# Tuning a minibinder against ribosomal protein uL16

The target is large ribosomal subunit protein uL16 from Ehrlichia ruminantium.

Target sequence: MFIPKKTKYKKDFKGRISGNAKGGYTLAFGTYGLKSLEPGRLTSKQVESARRSISRTLKRVGKVWIRVFCHTPVSKKPMDVRMGKGKGSIEMWVCKVKPGKILFEISGVSLNLAKEALQKSQAKLPVKCKFISDEL

Starting binder sequence: EDDFEIVEVPPDDDDDEFAYIAQAIDKDSPHIYILFKDNIANIFYFDGDKYEYLRLEGVSLEEAIEKFKEFIREKLSQ

Modelled complex:
């Protein structure tokens, strides 16, 4: 059965990701950014993996902002993940992204270093991305 | 005393549900953020291995921000 899509009502409905991002398509904090080119769902694990990749490449210099906020639960029931003895299930959080959505922003480093960091980080993400810069 | 900065993030330009979105900015920490609407705050943390989530109901934004600061201090002291 096809789940109805609502364009003006963004509840936790499972539906197709369509359209371009309406907000967060311009840099708000940094000079450089990574923009999604396609729709997708990012998990908190993917976002953290990308953040670590950026931080490692920058050698913890500069500032990094994350522009996606995973808060949609995946109704994944009992994920048998042990983080200590006898632990229960862990909930997985995702966020939806549309083409044009900025995922990460960077400042305080050179253009070449920012480009390297952001391009490497997209390997951790399930969507194709594009490096953007305010300076051009 | 606090070595972190709380940065409010402008919401997307569609009819998103949240009235307040913010994140902690620190030198090199996992993403710590808060989403607030209708006296409900949800505070999120994922360090690459452990998920943590704090839900506060019946709170003002002011109360939510104070709890968010406490949460950040706890995570950054680990």
């Amino acid at each position: 059965m096809f789940i109805p899509k609502k364009t003006k009502y963004k509840k936790d409905f499972k539906g197709r990701i369509s359209g371009n991002a309406k907000g967060g398509y311009t840099l708000a904090f940094g000079t450089y950014g990574l923009k999604s080119l396609e729709p997708g769902r990012l998990t908190s694990k993917q976002v953290e993996s990308a953040r670590r990749s950026i931080s490692r490449t920058l050698k913890r210099v500069g500032k990094v902002w994350i522009r996606v906020f995973c808060h949609t639960p995946v109704s994944k029931k009992p994920m048998d993940v042990r983080m200590g003895k006898g632990k229960g299930s862990i909930e997985m959080w995702v966020c939806k992204v549309k083409p044009g959505k900025i995922l990460f922003e960077i400042s305080g480093v050179s253009l070449n270093l920012a480009k390297e960091a952001l391009q490497k980080s997209q390997a951790k993400l399930p969507v194709k991305c594009k490096f953007i810069s305010d300076e051009l | 005393e606090d070595d972190f900065e709380i940065v409010e993030v402008p919401p997307d330009d569609d009819d998103d549900e949240f009235a307040y979105i913010a994140q902690a900015i620190d030198k090199d920490s996992p993403h710590i953020y808060i989403l607030f609407k209708d006296n409900i705050a949800n505070i999120f943390y994922f360090d690459g291995d452990k998920y943590e989530y704090l839900r506060l109901e019946g709170v003002s934004l002011e109360e939510a921000i104070e709890k968010f600061k406490e949460f950040i201090r706890e995570k950054l002291s680990q």

All structures and outcomes here are computed predictions, and none was measured.

## 1. D to L at position 28

Mutating D to L at binder position 28 leaves predicted binding about the same. In this loop, D28 forms salt bridges with target R51 and R60 and a hydrogen bond to S55. Leucine only rests against R60, but the binder shifts and picks up contacts elsewhere, which may offset the loss. The starting design remains the incumbent, the best so far and the parent of the next variant.

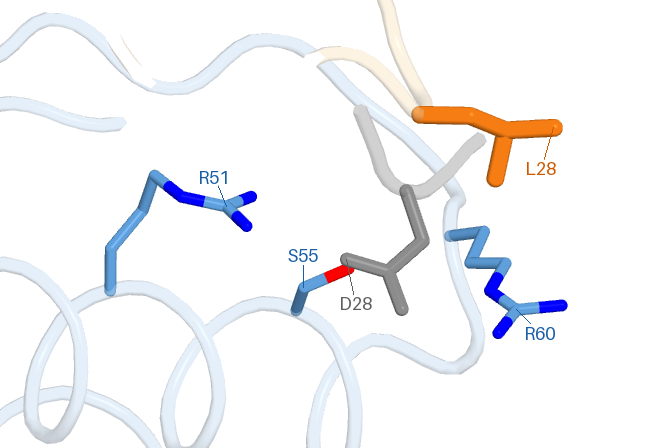
D to L at position 28, with the old side chain gray, the new one orange, and target R51, S55 and R60 blue. The close-ups each come from a single predicted structure, whose polar contacts are dashed; the text counts only contacts that most of the models share.

## 2. H to M at position 31

Changing H to M at position 31 is predicted to weaken binding. The histidine, on strand 3, lies against target I66 and F69, whereas methionine touches S44, E48 and I66. As the pose shifts, binder I21 and Q23 also lose target F69, and Q23 loses its hydrogen bond to the target backbone. Disturbing these neighbours may be the main cost.

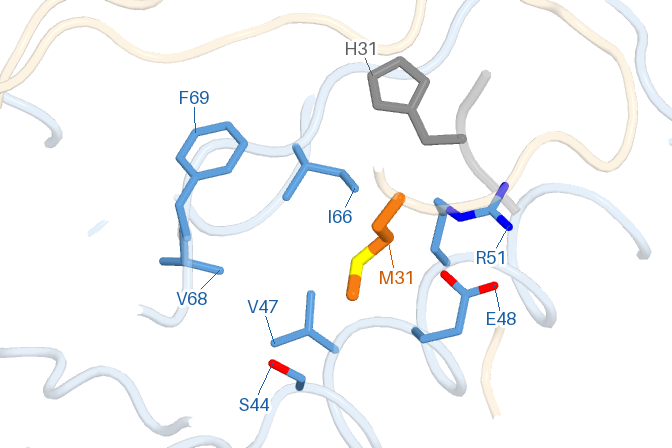
H to M at position 31, near target S44, E48, I66 and F69.

## 3. P to I at position 30

With P to I at position 30, the modelled interaction gets weaker. Either loop residue only grazes target R51, so direct contacts explain little. Proline restricts the backbone and may hold this loop in a useful shape. Without it the binder moves, and its H31, F44 and F46 each lose a target contact.

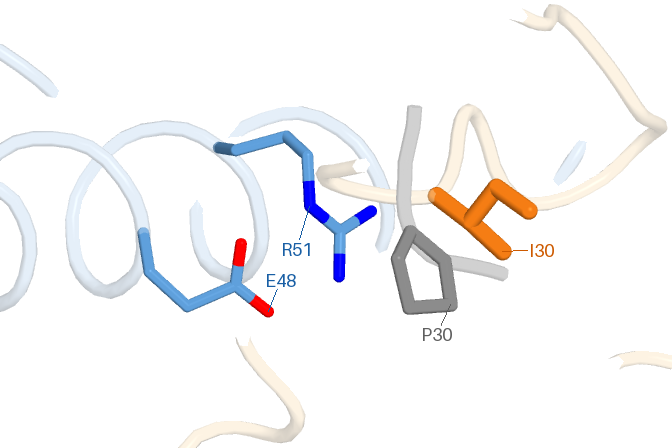
P to I at position 30, beside target E48 and R51.

## 4. H to I at position 31

The variant with H to I at position 31 is inferior by the score. Isoleucine keeps target I66 and reaches V47 and E48, but gives up F69 in a shifted pose. Its branched hydrocarbon side chain offers no hydrogen bond to the acidic target E48, and the new packing may be a poor exchange for the ring contact in this setting.

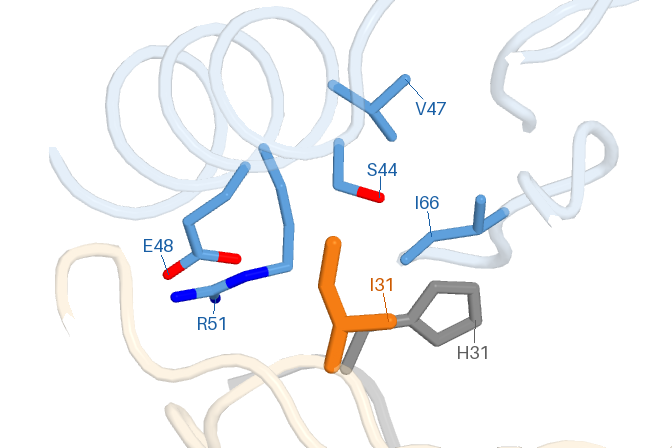
H to I at position 31 near target V47, E48 and I66, with the old binder laid onto the new pose.

## 5. F to Y at position 46, R to E at position 55

Together, F to Y at position 46 and R to E at position 55 are predicted to destabilize the complex. On strand 4, tyrosine meets target S44, K45 and E48 just as phenylalanine does. On strand 5, glutamate brushes target V81, R82 and M83, where arginine has no lasting partner. The pose shifts, and the contacts do not reveal which mutation is responsible.

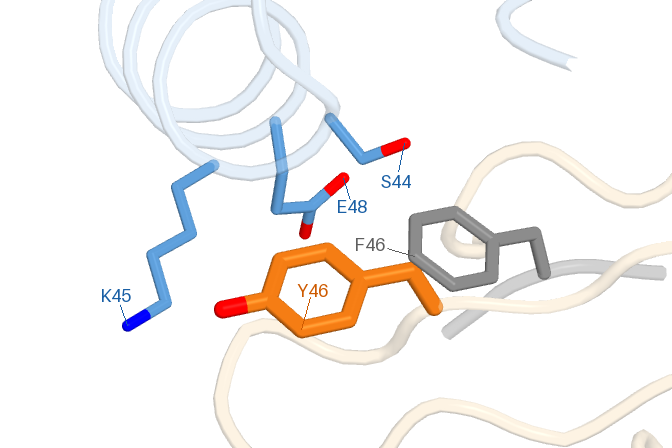
F to Y at position 46, against target S44, K45 and E48.

## 6. Q to M at position 23

The modelled interaction gets weaker after Q to M at position 23. This strand 2 glutamine hydrogen bonds to the backbone of target I66 and leans on F69. Methionine touches target W65 and F69 but cannot replace the bond, and the shifted binder loses contacts from I25, S29 and H31. The amide probably helps to position the strand.

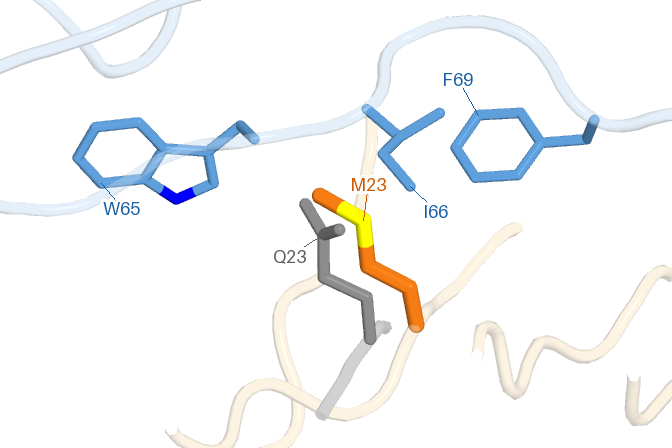
Q to M at position 23, with target W65, I66 and F69.

## 7. D to I at position 15, Y to F at position 33

Pairing D to I at position 15 with Y to F at position 33 makes little difference to the score. Isoleucine brings a previously unengaged loop position onto target F69 and H71. Phenylalanine on strand 3 keeps F69 but, lacking the hydroxyl, loses the hydrogen bond to the backbone of target C70. The pose shifts, and gains and losses may cancel. Neither mutation is kept.

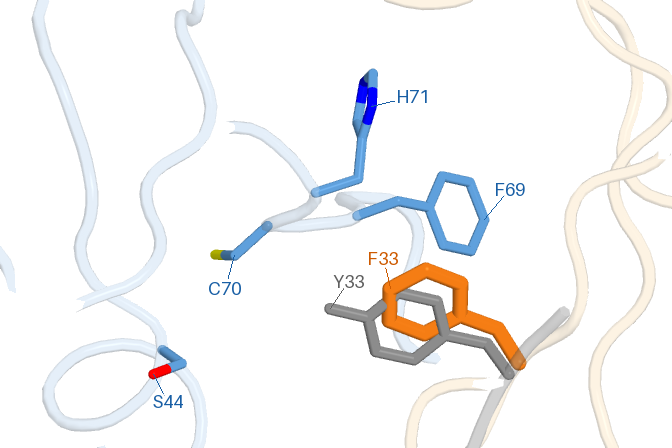
Y to F at position 33, near target F69, C70 and H71.

## 8. E to W at position 8

Predicted binding is essentially unchanged by E to W at position 8. Both side chains on this part of strand 1 merely skim target F29. The pose adjusts and binder D12 and D15 find new partners, to no net benefit. A large aromatic ring presumably adds little unless it has a surface to cover.

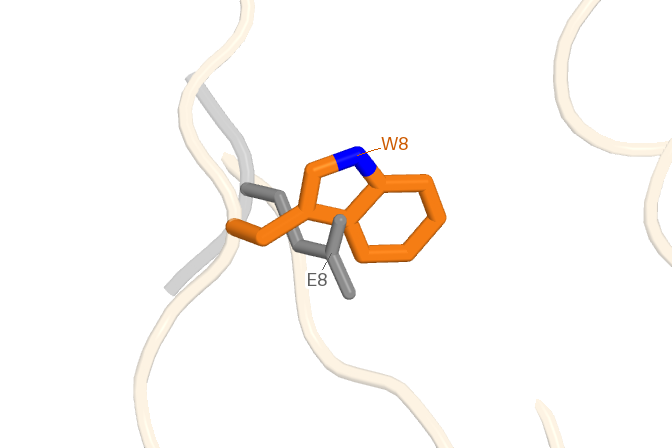
E to W at position 8, with no target residue close enough to draw.

## 9. Q to K at position 23, D to E at position 28, Y to S at position 33

Combining Q to K at position 23, D to E at position 28 and Y to S at position 33 is predicted to destabilize the complex severely. No reliable pose emerges, so the new contacts cannot be read. The original residues hydrogen bond to target I66, S55 and C70 respectively, and altering all three may remove too many anchors at once.

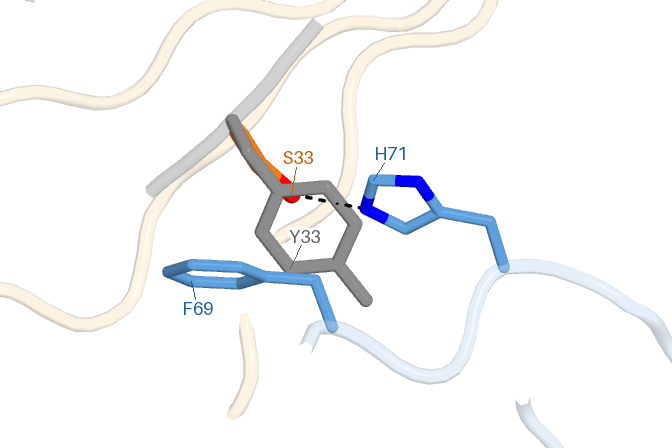
Y to S at position 33 near target F69 and H71, with the old binder laid onto the new pose.

## 10. L to V at position 35, F to Y at position 46

A variant carrying L to V at position 35 and F to Y at position 46 is far inferior by the score. The shorter valine on strand 3 still reaches target H71, but tyrosine keeps only S44, losing K45 and E48, and the binder docks differently. Tyrosine at 46 also features in variant 5, which casts suspicion on it, although neither variant isolates it.

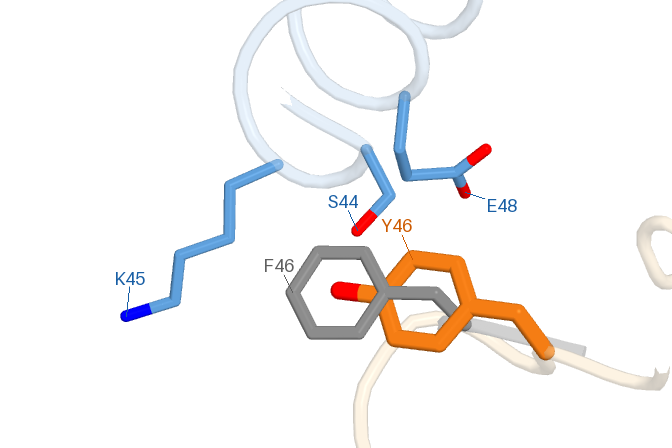
F to Y at position 46, with target S44, K45 and E48.

## 11. P to I at position 11, D to Y at position 15, H to Q at position 31

Introducing P to I at position 11, D to Y at position 15 and H to Q at position 31 is predicted to strengthen binding. Binder I11 hardly reaches target N20. Unlike the aspartate it replaces, Y15 covers target F69 and H71 and hydrogen bonds to the F69 backbone. Binder Q31 leaves target I66 and F69 for V47 and E48, with hydrogen bonds to E48 and the S44 backbone.

Both Y15 and Q31 combine packing with polar bonds, a plausible source of the gain, though the credit cannot be divided. This variant becomes the incumbent.

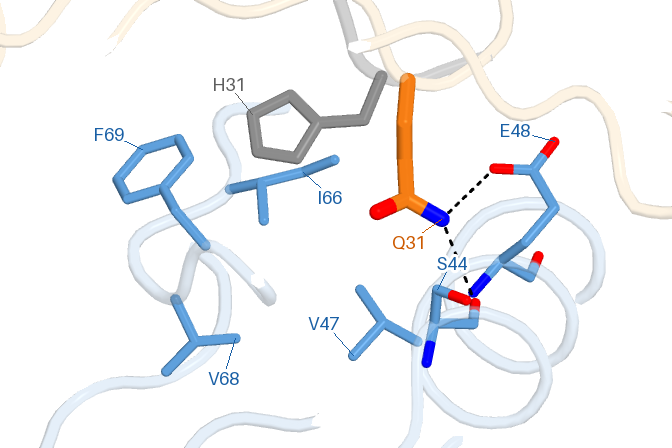
H to Q at position 31, among target S44, V47, E48, I66 and F69.

## 12. D to E at position 16, S to A at position 29

With D to E at position 16 and S to A at position 29, the modelled interaction gets slightly stronger. Neither acid at loop position 16 has a steady target partner. Loop position 29 bonds to target R51 through its backbone, which alanine can do as readily as serine. The contacts do not explain the small gain, but both mutations are carried forward.

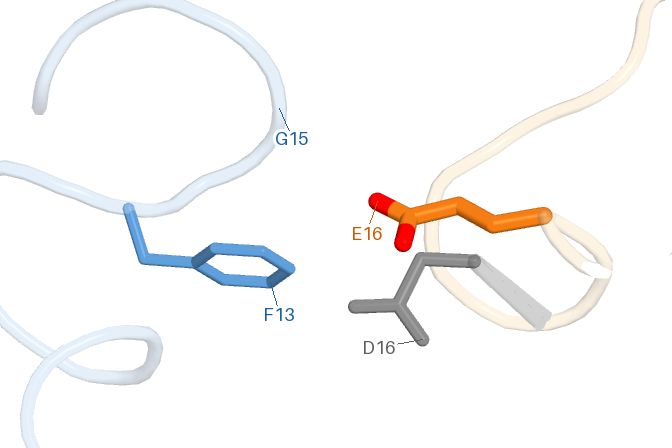
D to E at position 16, with target F13 and G15.

## 13. Y to M at position 53

Mutating Y to M at position 53 is predicted to weaken binding greatly. The strand 5 tyrosine lies against target W93. Methionine touches both W93 and H71, yet the pose shifts, breaking the distant salt bridge from binder E5 to target K63 and parting binder V9 from target F69. In this background, a rigid ring may steady the pose better than a flexible chain.

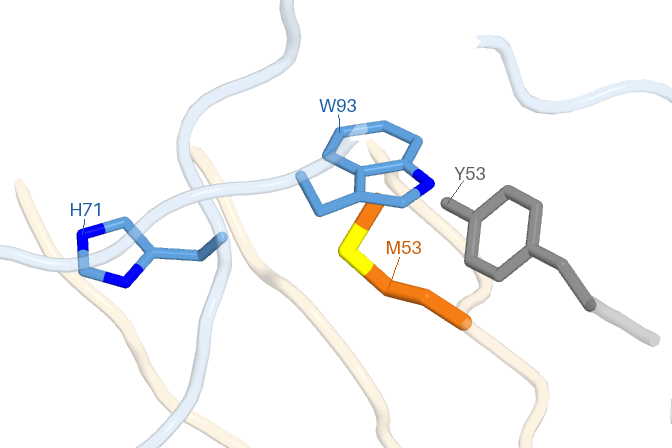
Y to M at position 53, beside target H71 and W93.

## 14. Q to H at position 31, Y to H at position 53

The combination of Q to H at position 31 and Y to H at position 53 is probably inferior by the score. Binder H31 returns to target I66 and F69, giving up the hydrogen bonds to S44 and E48, while binder H53 stays on target W93. Binder D28 also loses target R51 and S55. The missing polar bonds may matter, but so may the smaller ring at 53.

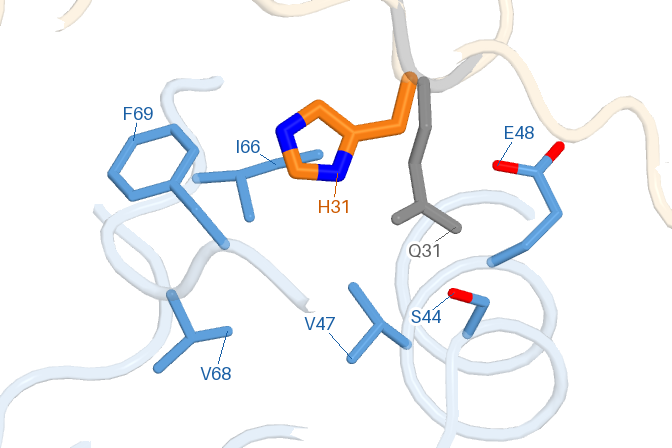
Q to H at position 31, near target S44, E48, I66 and F69.

## 15. Q to Y at position 31

The modelled interaction holds about level with Q to Y at position 31. Tyrosine spans target S44, V47, E48 and I66 and hydrogen bonds to the backbones of V68 and C70. Meanwhile, binder Q23 loses target F69, and binder D28 loses target R51 and S55. The large ring seems to fit at the expense of other contacts, and the incumbent keeps Q31.

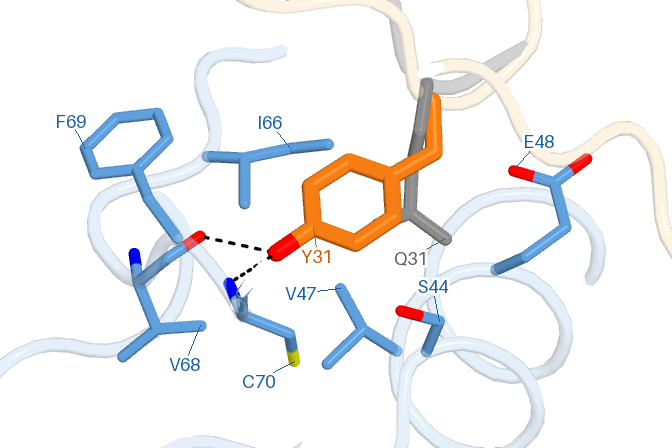
Q to Y at position 31, among target S44, V47, E48, I66, V68 and C70.

## 16. Q to M at position 31, Y to M at position 53

Making both Q to M at position 31 and Y to M at position 53 roughly ties with the incumbent by the score. Binder M31 touches target S44, V47, E48 and I66 without glutamine's hydrogen bonds, and binder M53 no longer holds target W93. New packing by binder V7 and E8 on target I3 may compensate.

Methionine alone at either position fares worse than its parent (variants 2 and 13), so these effects appear to depend on context. The pair is not kept.

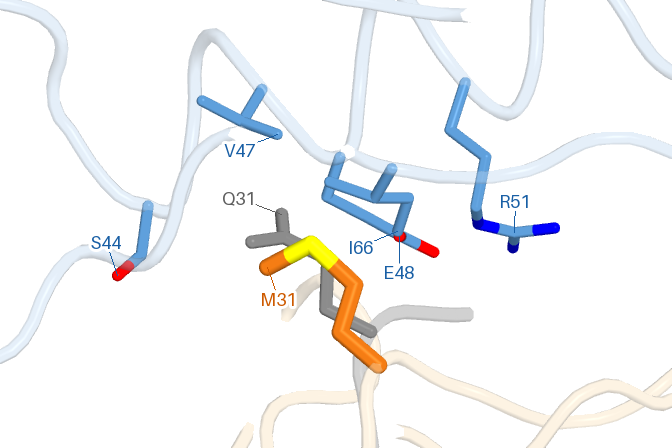
Q to M at position 31, with target S44, V47, E48 and I66.

## 17. Y to A at position 51

Changing Y to A at position 51 is predicted to stabilize the complex. The strand 5 tyrosine contacts target S44 and W93 and hydrogen bonds to W93, which alanine scarcely reaches. Binder F46 now leaves target K45 and E48 and settles against W93, while binder D12 regains target G23. Removing the bulky side chain may make room for a better aromatic contact from the adjacent strand. This variant is the new incumbent.

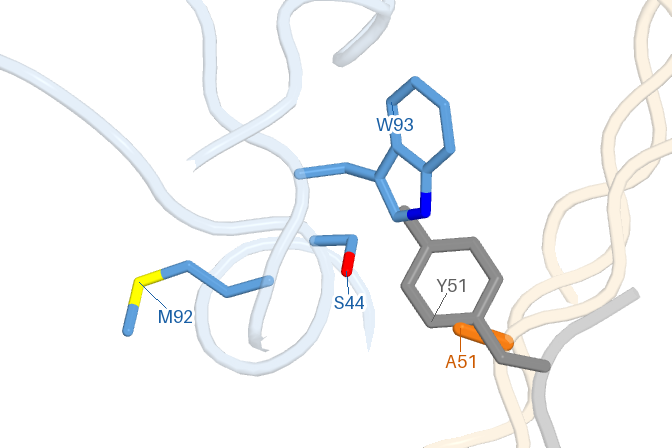
Y to A at position 51, near target S44, M92 and W93.

## 18. K to S at position 27, F to L at position 46

After K to S at position 27 and F to L at position 46, the modelled interaction gets weaker. Loop position 27 stays at the fringe of target S55 and R60 with either residue. Leucine keeps target S44 but loses W93, and the salt bridge from binder D14 to target K98 disappears. The missing aromatic contact is a plausible cause, though the two mutations are not separated.

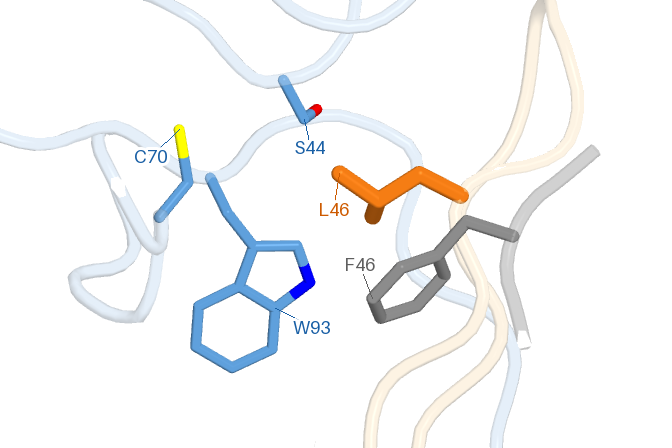
F to L at position 46, with target S44, C70 and W93.

## 19. F to Y at position 44

The mutation F to Y at position 44 is predicted to weaken binding. Either ring on strand 4 sits against target H71 and W93, but the added hydroxyl finds no hydrogen bond on the target. Binder D13 gains contacts, while D14 and D28 lose salt bridges to target K98 and R60 respectively. An unpaired polar group among these rings may be costly, although the local contacts do not settle the cause.

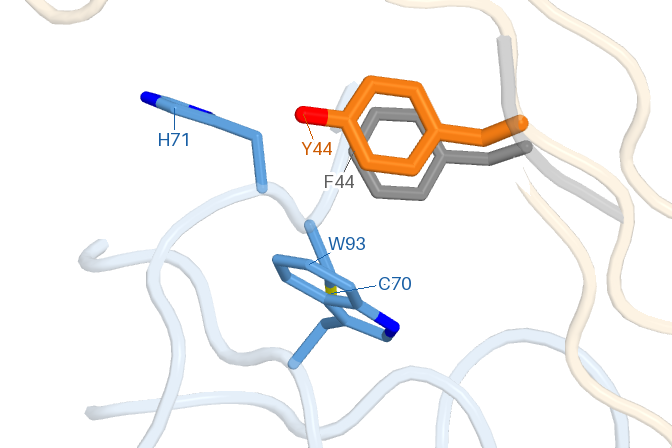
F to Y at position 44, beside target C70, H71 and W93.

## The resulting design

Variant 17 is the overall best, far superior to the start by the score and with a confidently predicted interface. It carries P to I at position 11, D to Y at position 15, D to E at position 16, S to A at position 29, H to Q at position 31 and Y to A at position 51.

Final binder sequence: EDDFEIVEVPIDDDYEEFAYIAQAIDKDAPQIYILFKDNIANIFYFDGDKAEYLRLEGVSLEEAIEKFKEFIREKLSQ

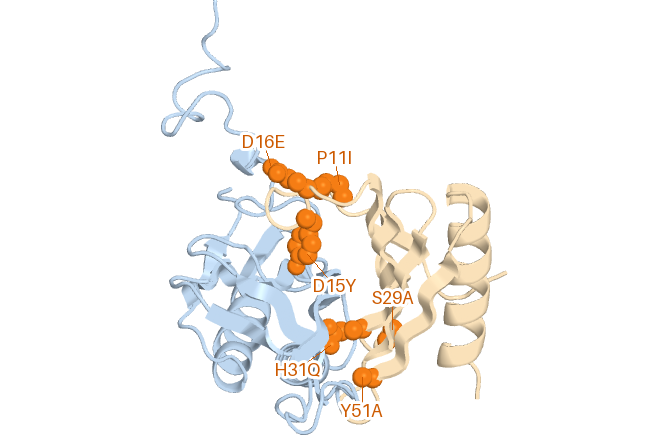
The whole final complex, with the target pale blue, the binder pale orange and the side chains that differ from the start as orange spheres.

## What this target wants from a binder

The predictions favor hydrophobic and aromatic cover for the target's rings. Binder V7, V9 and P10 meet target F29; binder Y15, I21 and Y33 surround target F69; and binder F18, L35 and F44 meet target H71. Around target W93, they favor phenylalanine at 44 and 46, tyrosine at 53 and a small alanine at 51.

They also favor side chains that hydrogen bond to the target backbone while packing: binder Y15 to target F69, Q23 to I66, Q31 to S44 and Y33 to C70. Tyrosine is a comparable alternative at 31. Acidic binder residues at 5, 12, 14 and 28 pair with target lysines and arginines, although leucine at 28 is tolerated in the starting design.

The predictions argue against isoleucine in place of binder P30 or H31, tyrosine at 44, and a lone change to methionine at 23, 31 or 53. Tyrosine or leucine at 46 is suspect too, though each appears only alongside another mutation.